Interviewer: How does this 94-residue minibinder sit on its target, ADP-ribose pyrophosphatase from Caldiarchaeum subterraneum?

Target: MRFVKEVVVHPGAVAVVPLLNESELVLVEQFRAAVGEVLVEVPAGTLENESPEECAARELEEETGYSAGSLKKIGEFYLAPGYSTELMHVYLAKNLRKTEGRNMPDEKISVITCGLEEAFEMVRSGRIRDAKSIAALSLARMFNERG

Starting design: SLRLVPVTINIFIDGRPVETIRLEVAFEERDDDGDDERLAELVYRRVAQIVQAIRARLFFQGADYIVVRIEIEVNEREGTVTVTVAINISYDRL

Designer: Its third strand runs antiparallel to the target's N-terminal strand. Binder Ile66, Val68, Ile70, Ile72 and Val74 form backbone hydrogen bonds with target Val9, Val7, Lys5, Phe3 and Met1, respectively. The binder's helix lies alongside, covering target Phe3, Lys5 and Val9. All structures and outcomes here are computed, not measured, with each effect drawn from comparing predicted interfaces. Each candidate is judged against the baseline, the best design so far.

Interviewer: What does D64G do, at the start of the pairing strand?

Designer: The modelled interface improves, and this becomes the baseline. Both aspartate and glycine only graze target Pro11, while binder Arg93 now settles against target Glu48. Glycine's backbone freedom may suit the entry to the strand.

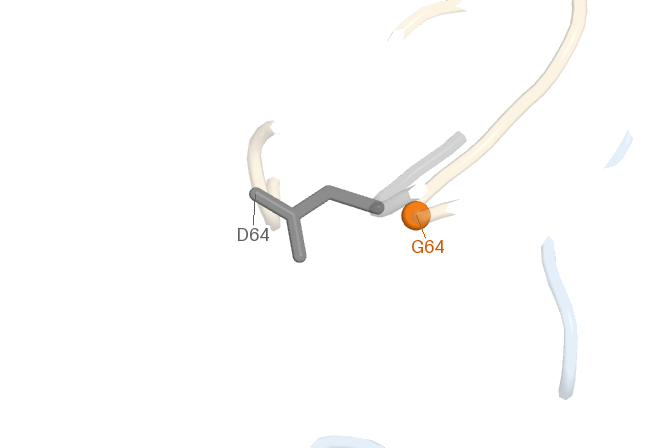
D64G, with no target residue near enough to draw; close-ups show the old side chain in gray, the new in orange and target residues in blue. Here and below, any dashes link polar atoms that lie close in one sampled model; the text follows the consensus of the predictions, so the two can differ.

Interviewer: And I72W, further along that strand?

Designer: It underperforms in silico. Tryptophan keeps the backbone bond and adds contact with target Phe3 and Lys5, but binder Glu37 loses Phe3. The large ring may disturb how the helix sits.

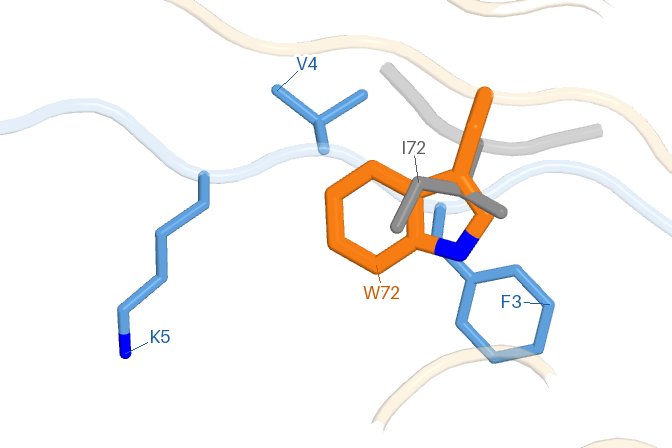
I72W with target Phe3, Val4 and Lys5.

Interviewer: What about A40W, in the helix?

Designer: Computed binding drops sharply. Alanine rests against target Phe3, whereas tryptophan meets Lys5. Binder Glu37, Tyr44 and Phe59 lose contact with target Phe3, Lys5 and Val9, respectively, suggesting that the helix needs a small residue here to lie close.

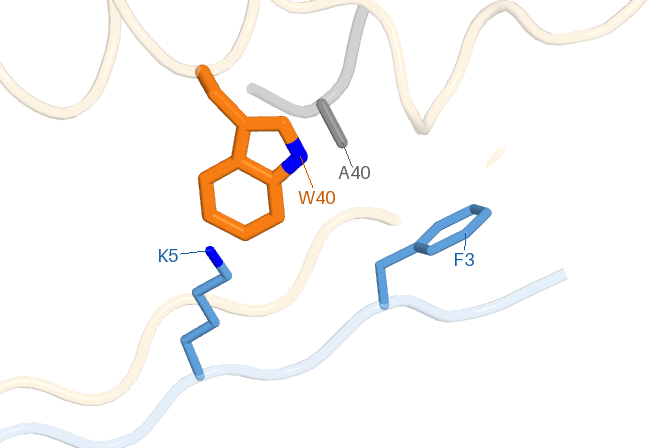
A40W with target Phe3 and Lys5, the old binder overlaid on the new pose.

Interviewer: How does D36V fare, one turn earlier?

Designer: It is level by the score, so Asp36 stays. Either side chain lies against target Met1 and Phe3, and making that contact hydrophobic brings no evident benefit.

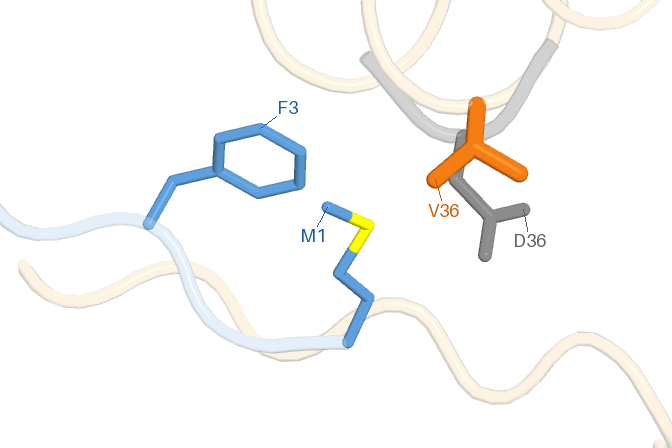
D36V beside target Met1 and Phe3.

Interviewer: What happens with V74P, at the strand's far end?

Designer: Predicted binding hardly moves, and Val74 stays. Proline, which has no amide hydrogen, loses the backbone bond to target Met1 but contacts Phe3, while binder Glu73 meets target Arg2. This end of the pairing seems forgiving.

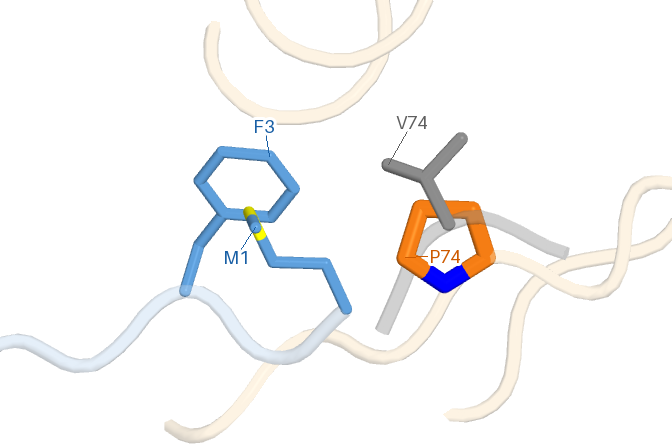
V74P beside target Met1 and Phe3.

Interviewer: And the strand replacements V67L and R69D together?

Designer: The pair is expected to hurt. Binder position 67 shifts from target Glu6 to Val8. Binder Arg69 lies against target Val4, but aspartate gives that up and puts a negative charge near Glu6. Repulsion is a plausible cause, though this candidate doesn't isolate it.

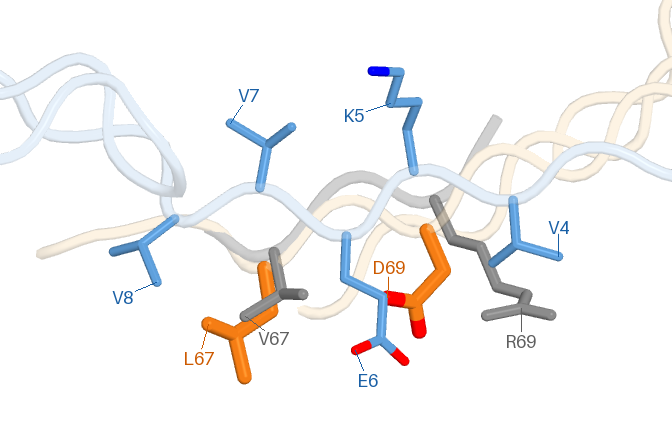
V67L and R69D opposite target Val4 through Val8.

Interviewer: What about their neighbours, I70M with E71F?

Designer: That candidate is inferior by the score. Methionine preserves the backbone bond to target Lys5. Phenylalanine keeps glutamate's contact with target Val4 but loses Arg2, whose positive charge suits an acid. Binder Arg69 also leaves Val4. Either replacement could be responsible.

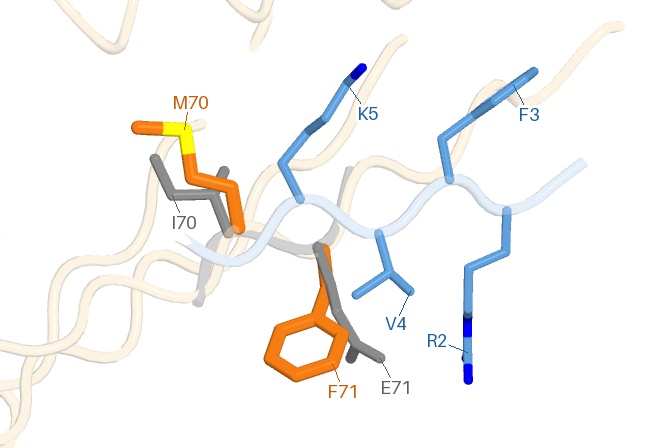
I70M and E71F opposite target Arg2 through Lys5.

Interviewer: How does Y65R do, early in the strand?

Designer: It underperforms badly in silico. Tyrosine only brushes target Val8 and Val9, and the arginine variant cannot be placed reliably, so contacts don't explain the drop. The ring might support the binder's own fold.

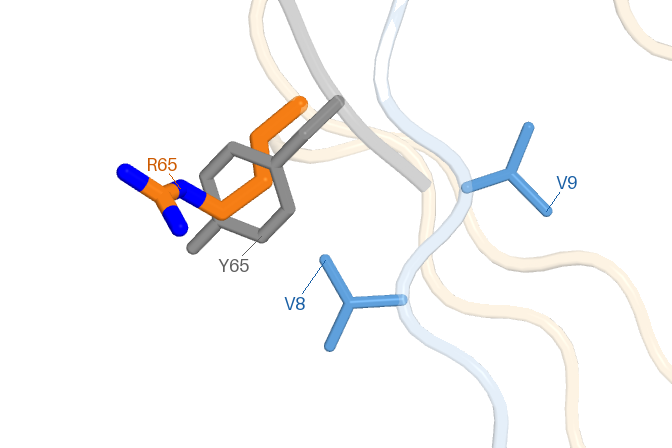
Y65R with target Val8 and Val9.

Interviewer: And V67W, two residues along?

Designer: The modelled interface deteriorates severely. Valine sits against target Glu6, while tryptophan merely skims Glu6, Val7 and Val8, and binder Ile66 loses its packing with target Val9. The ring is probably too bulky for the paired strands.

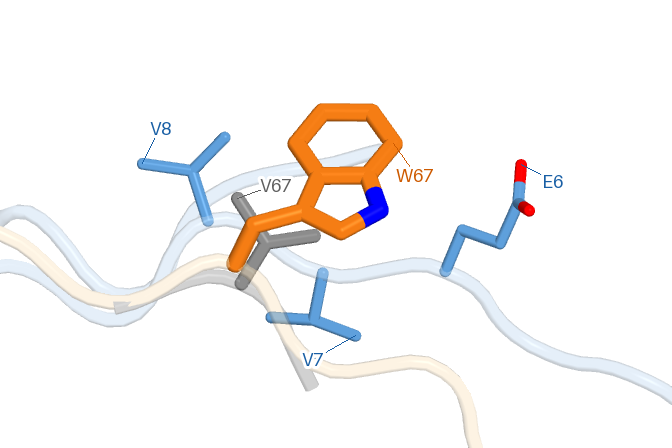
V67W with target Glu6, Val7 and Val8.

Interviewer: What comes of combining G64I and I66F?

Designer: Computed binding goes down. Phenylalanine retains the backbone bond and packing with target Val9, and position 64 still only grazes Pro11. Binder Arg93 loses the packing against target Glu48 that came with glycine, although the two replacements' effects can't be separated.

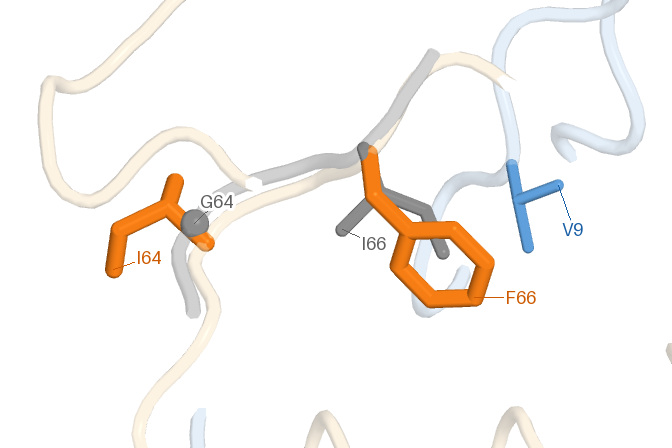
G64I and I66F with target Val9.

Interviewer: How about V68I with I72F, both in the strand?

Designer: Together they are expected to hurt. Isoleucine keeps valine's backbone bond to target Val7 and its contact with Val9. Phenylalanine keeps the bond to target Phe3 and also leans against that residue. These contacts offer no clear explanation.

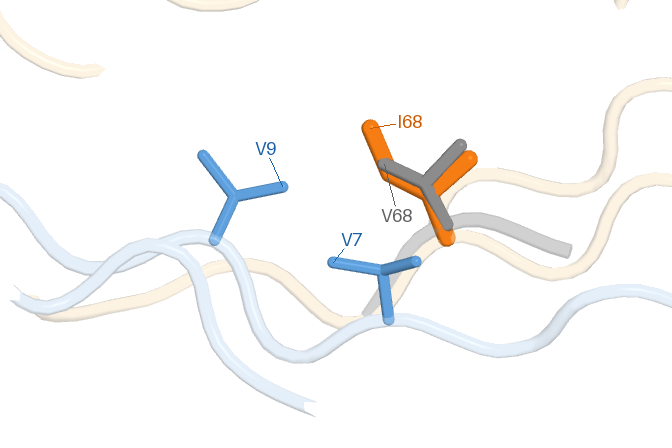
V68I from this pair, with target Val7 and Val9.

Interviewer: And V68I alone?

Designer: It is about even by the score and isn't kept. Its own contacts persist, though binder Ile66 loses packing with target Val9. That points to I72F as the likelier liability in the pair, consistent with tryptophan's result there.

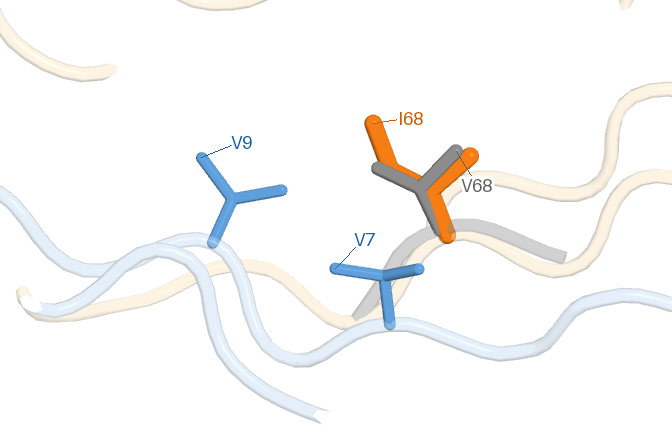
V68I alone, with target Val7 and Val9.

Interviewer: Back at the strand's entrance, what does G64N do?

Designer: The modelled interface deteriorates. Asparagine is as marginal to target Pro11 as glycine, but binder Phe59 and Leu94 lose target His10, and binder Arg93 loses packing with Glu48. Glycine may let these surrounding parts settle in a way that residues with side chains don't.

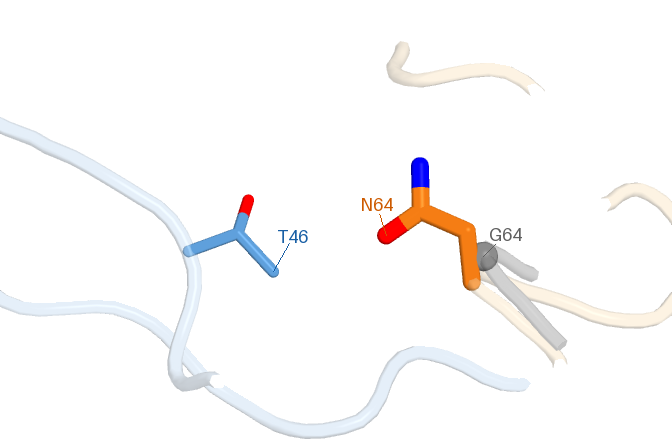
G64N with target Thr46.

Interviewer: What about adjacent leucines, I66L and V67L?

Designer: This candidate outperforms in silico, so both join Gly64 in the baseline. Leu66 keeps the backbone bond and packing with target Val9, while Leu67 trades Glu6 for light contact with Val7 and Val8. Binder Arg55 gains a hydrogen bond to the backbone of target His10, and the backbone of binder Leu94 gains one to Thr46, though Arg93 loses its packing with target Glu48. A subtle reseating may explain the gain, but neither leucine can take sole credit.

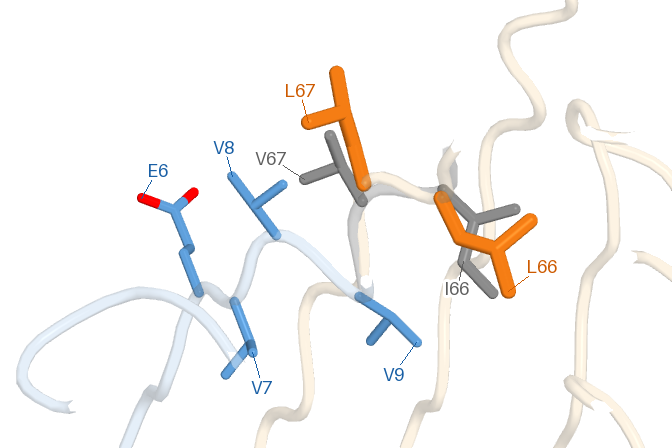
I66L and V67L opposite target Glu6 through Val9.

Interviewer: And V25I in the second strand, with F60A in the helix?

Designer: Computed binding is essentially unchanged, and neither is carried forward. Position 25 makes no consistent target contact, and position 60 only brushes target Asn49 with or without its ring. Both appear peripheral.

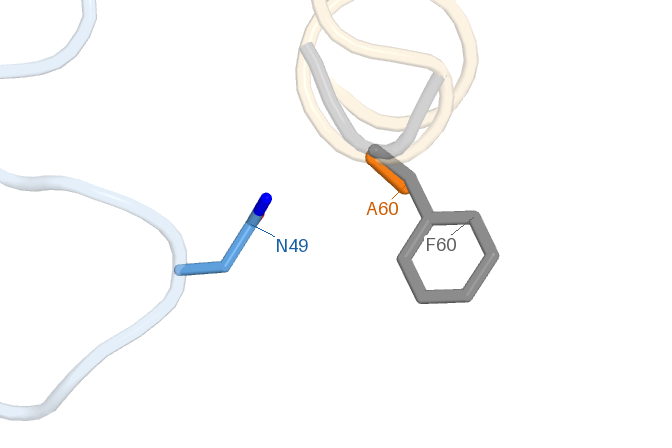
F60A with target Asn49.

Interviewer: What happens when V68I comes with E71Q?

Designer: The result is inferior by the score. Position 68 keeps its contacts. Glutamine still touches target Arg2 and Val4 but, being neutral, loses the salt bridge to Arg2. Binder Arg55 also loses its bond to target His10, and Val74 its contact with target Phe3. Since V68I alone is neutral on the earlier baseline, the missing charge is the likelier cause.

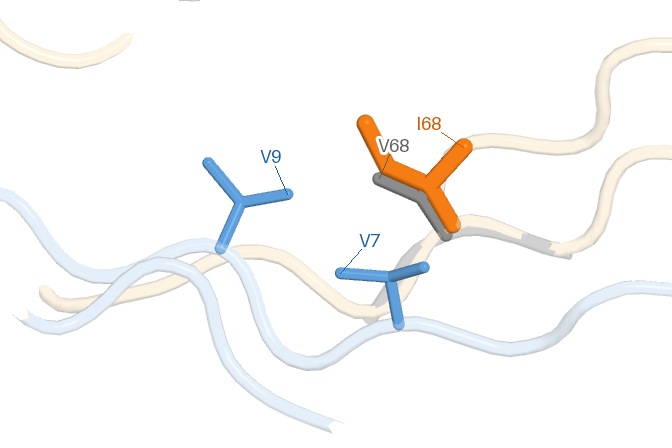
V68I in this candidate, with target Val7 and Val9.

Interviewer: How does E73I fare, late in the strand?

Designer: It is expected to make little difference, so Glu73 stays. Glutamate skims target Met1, and isoleucine skims Met1 and Arg2, with neither making firm contact.

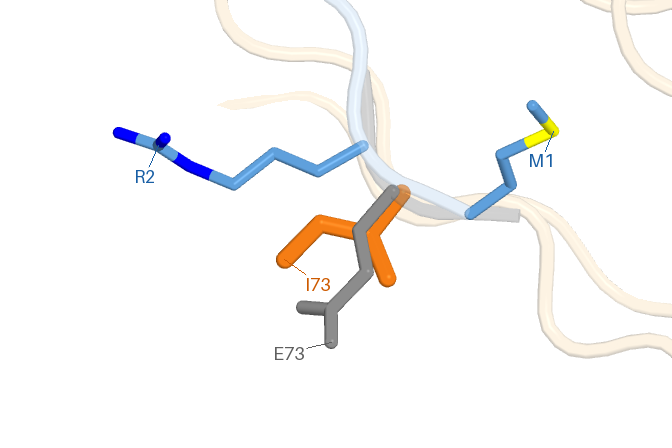
E73I with target Met1 and Arg2.

Interviewer: And R55A, in the helix?

Designer: Computed binding goes up, and the replacement is kept. Alanine gives up arginine's bond to target His10 and most of its contact with Val9. Farther away, binder Glu73 gains a salt bridge to target Arg2, and binder Arg69 no longer sits close to that like charge. Better charge pairing may outweigh the local losses, though the link is indirect.

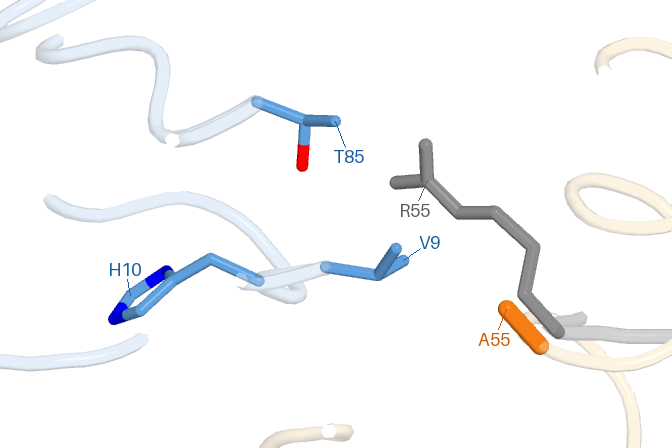
R55A with target Val9, His10 and Thr85.

Interviewer: Which design is best overall?

Designer: The one carrying R55A, D64G, I66L and V67L. It is far superior to the start by the score, and its interface is predicted with confidence.

Final design: SLRLVPVTINIFIDGRPVETIRLEVAFEERDDDGDDERLAELVYRRVAQIVQAIAARLFFQGAGYLLVRIEIEVNEREGTVTVTVAINISYDRL

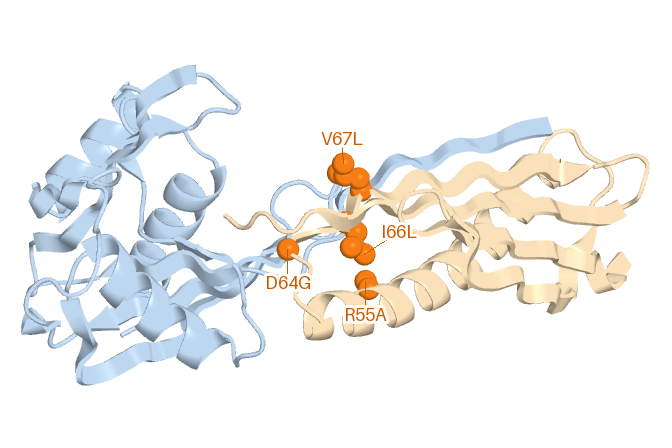
The final complex, with the target pale blue, the binder pale orange and side chains that differ from the start as orange spheres.

Interviewer: What does this target want from a binder?

Designer: The predictions favor a strand that pairs with target Met1 through Val9, using the backbone at binder positions 66, 68, 70 and 72, with more latitude at 74. They favor glycine at 64, tyrosine over arginine at 65, leucines together at 66 and 67, and moderate aliphatic side chains at 68, 70 and 72. Charges should complement the target's, with binder Glu71 facing Arg2 and binder Arg69 facing Glu6.

On the helix, they favor alanine at 40, against target Phe3, and at 55, while binder Tyr44 covers target Lys5 and binder Phe59 covers Val9, His10 and Pro11. They argue against tryptophan at 40 or 67, aromatics at 72, and probably an acid at 69 or loss of the acid at 71. Added bulk can create contacts here and still lower predicted binding.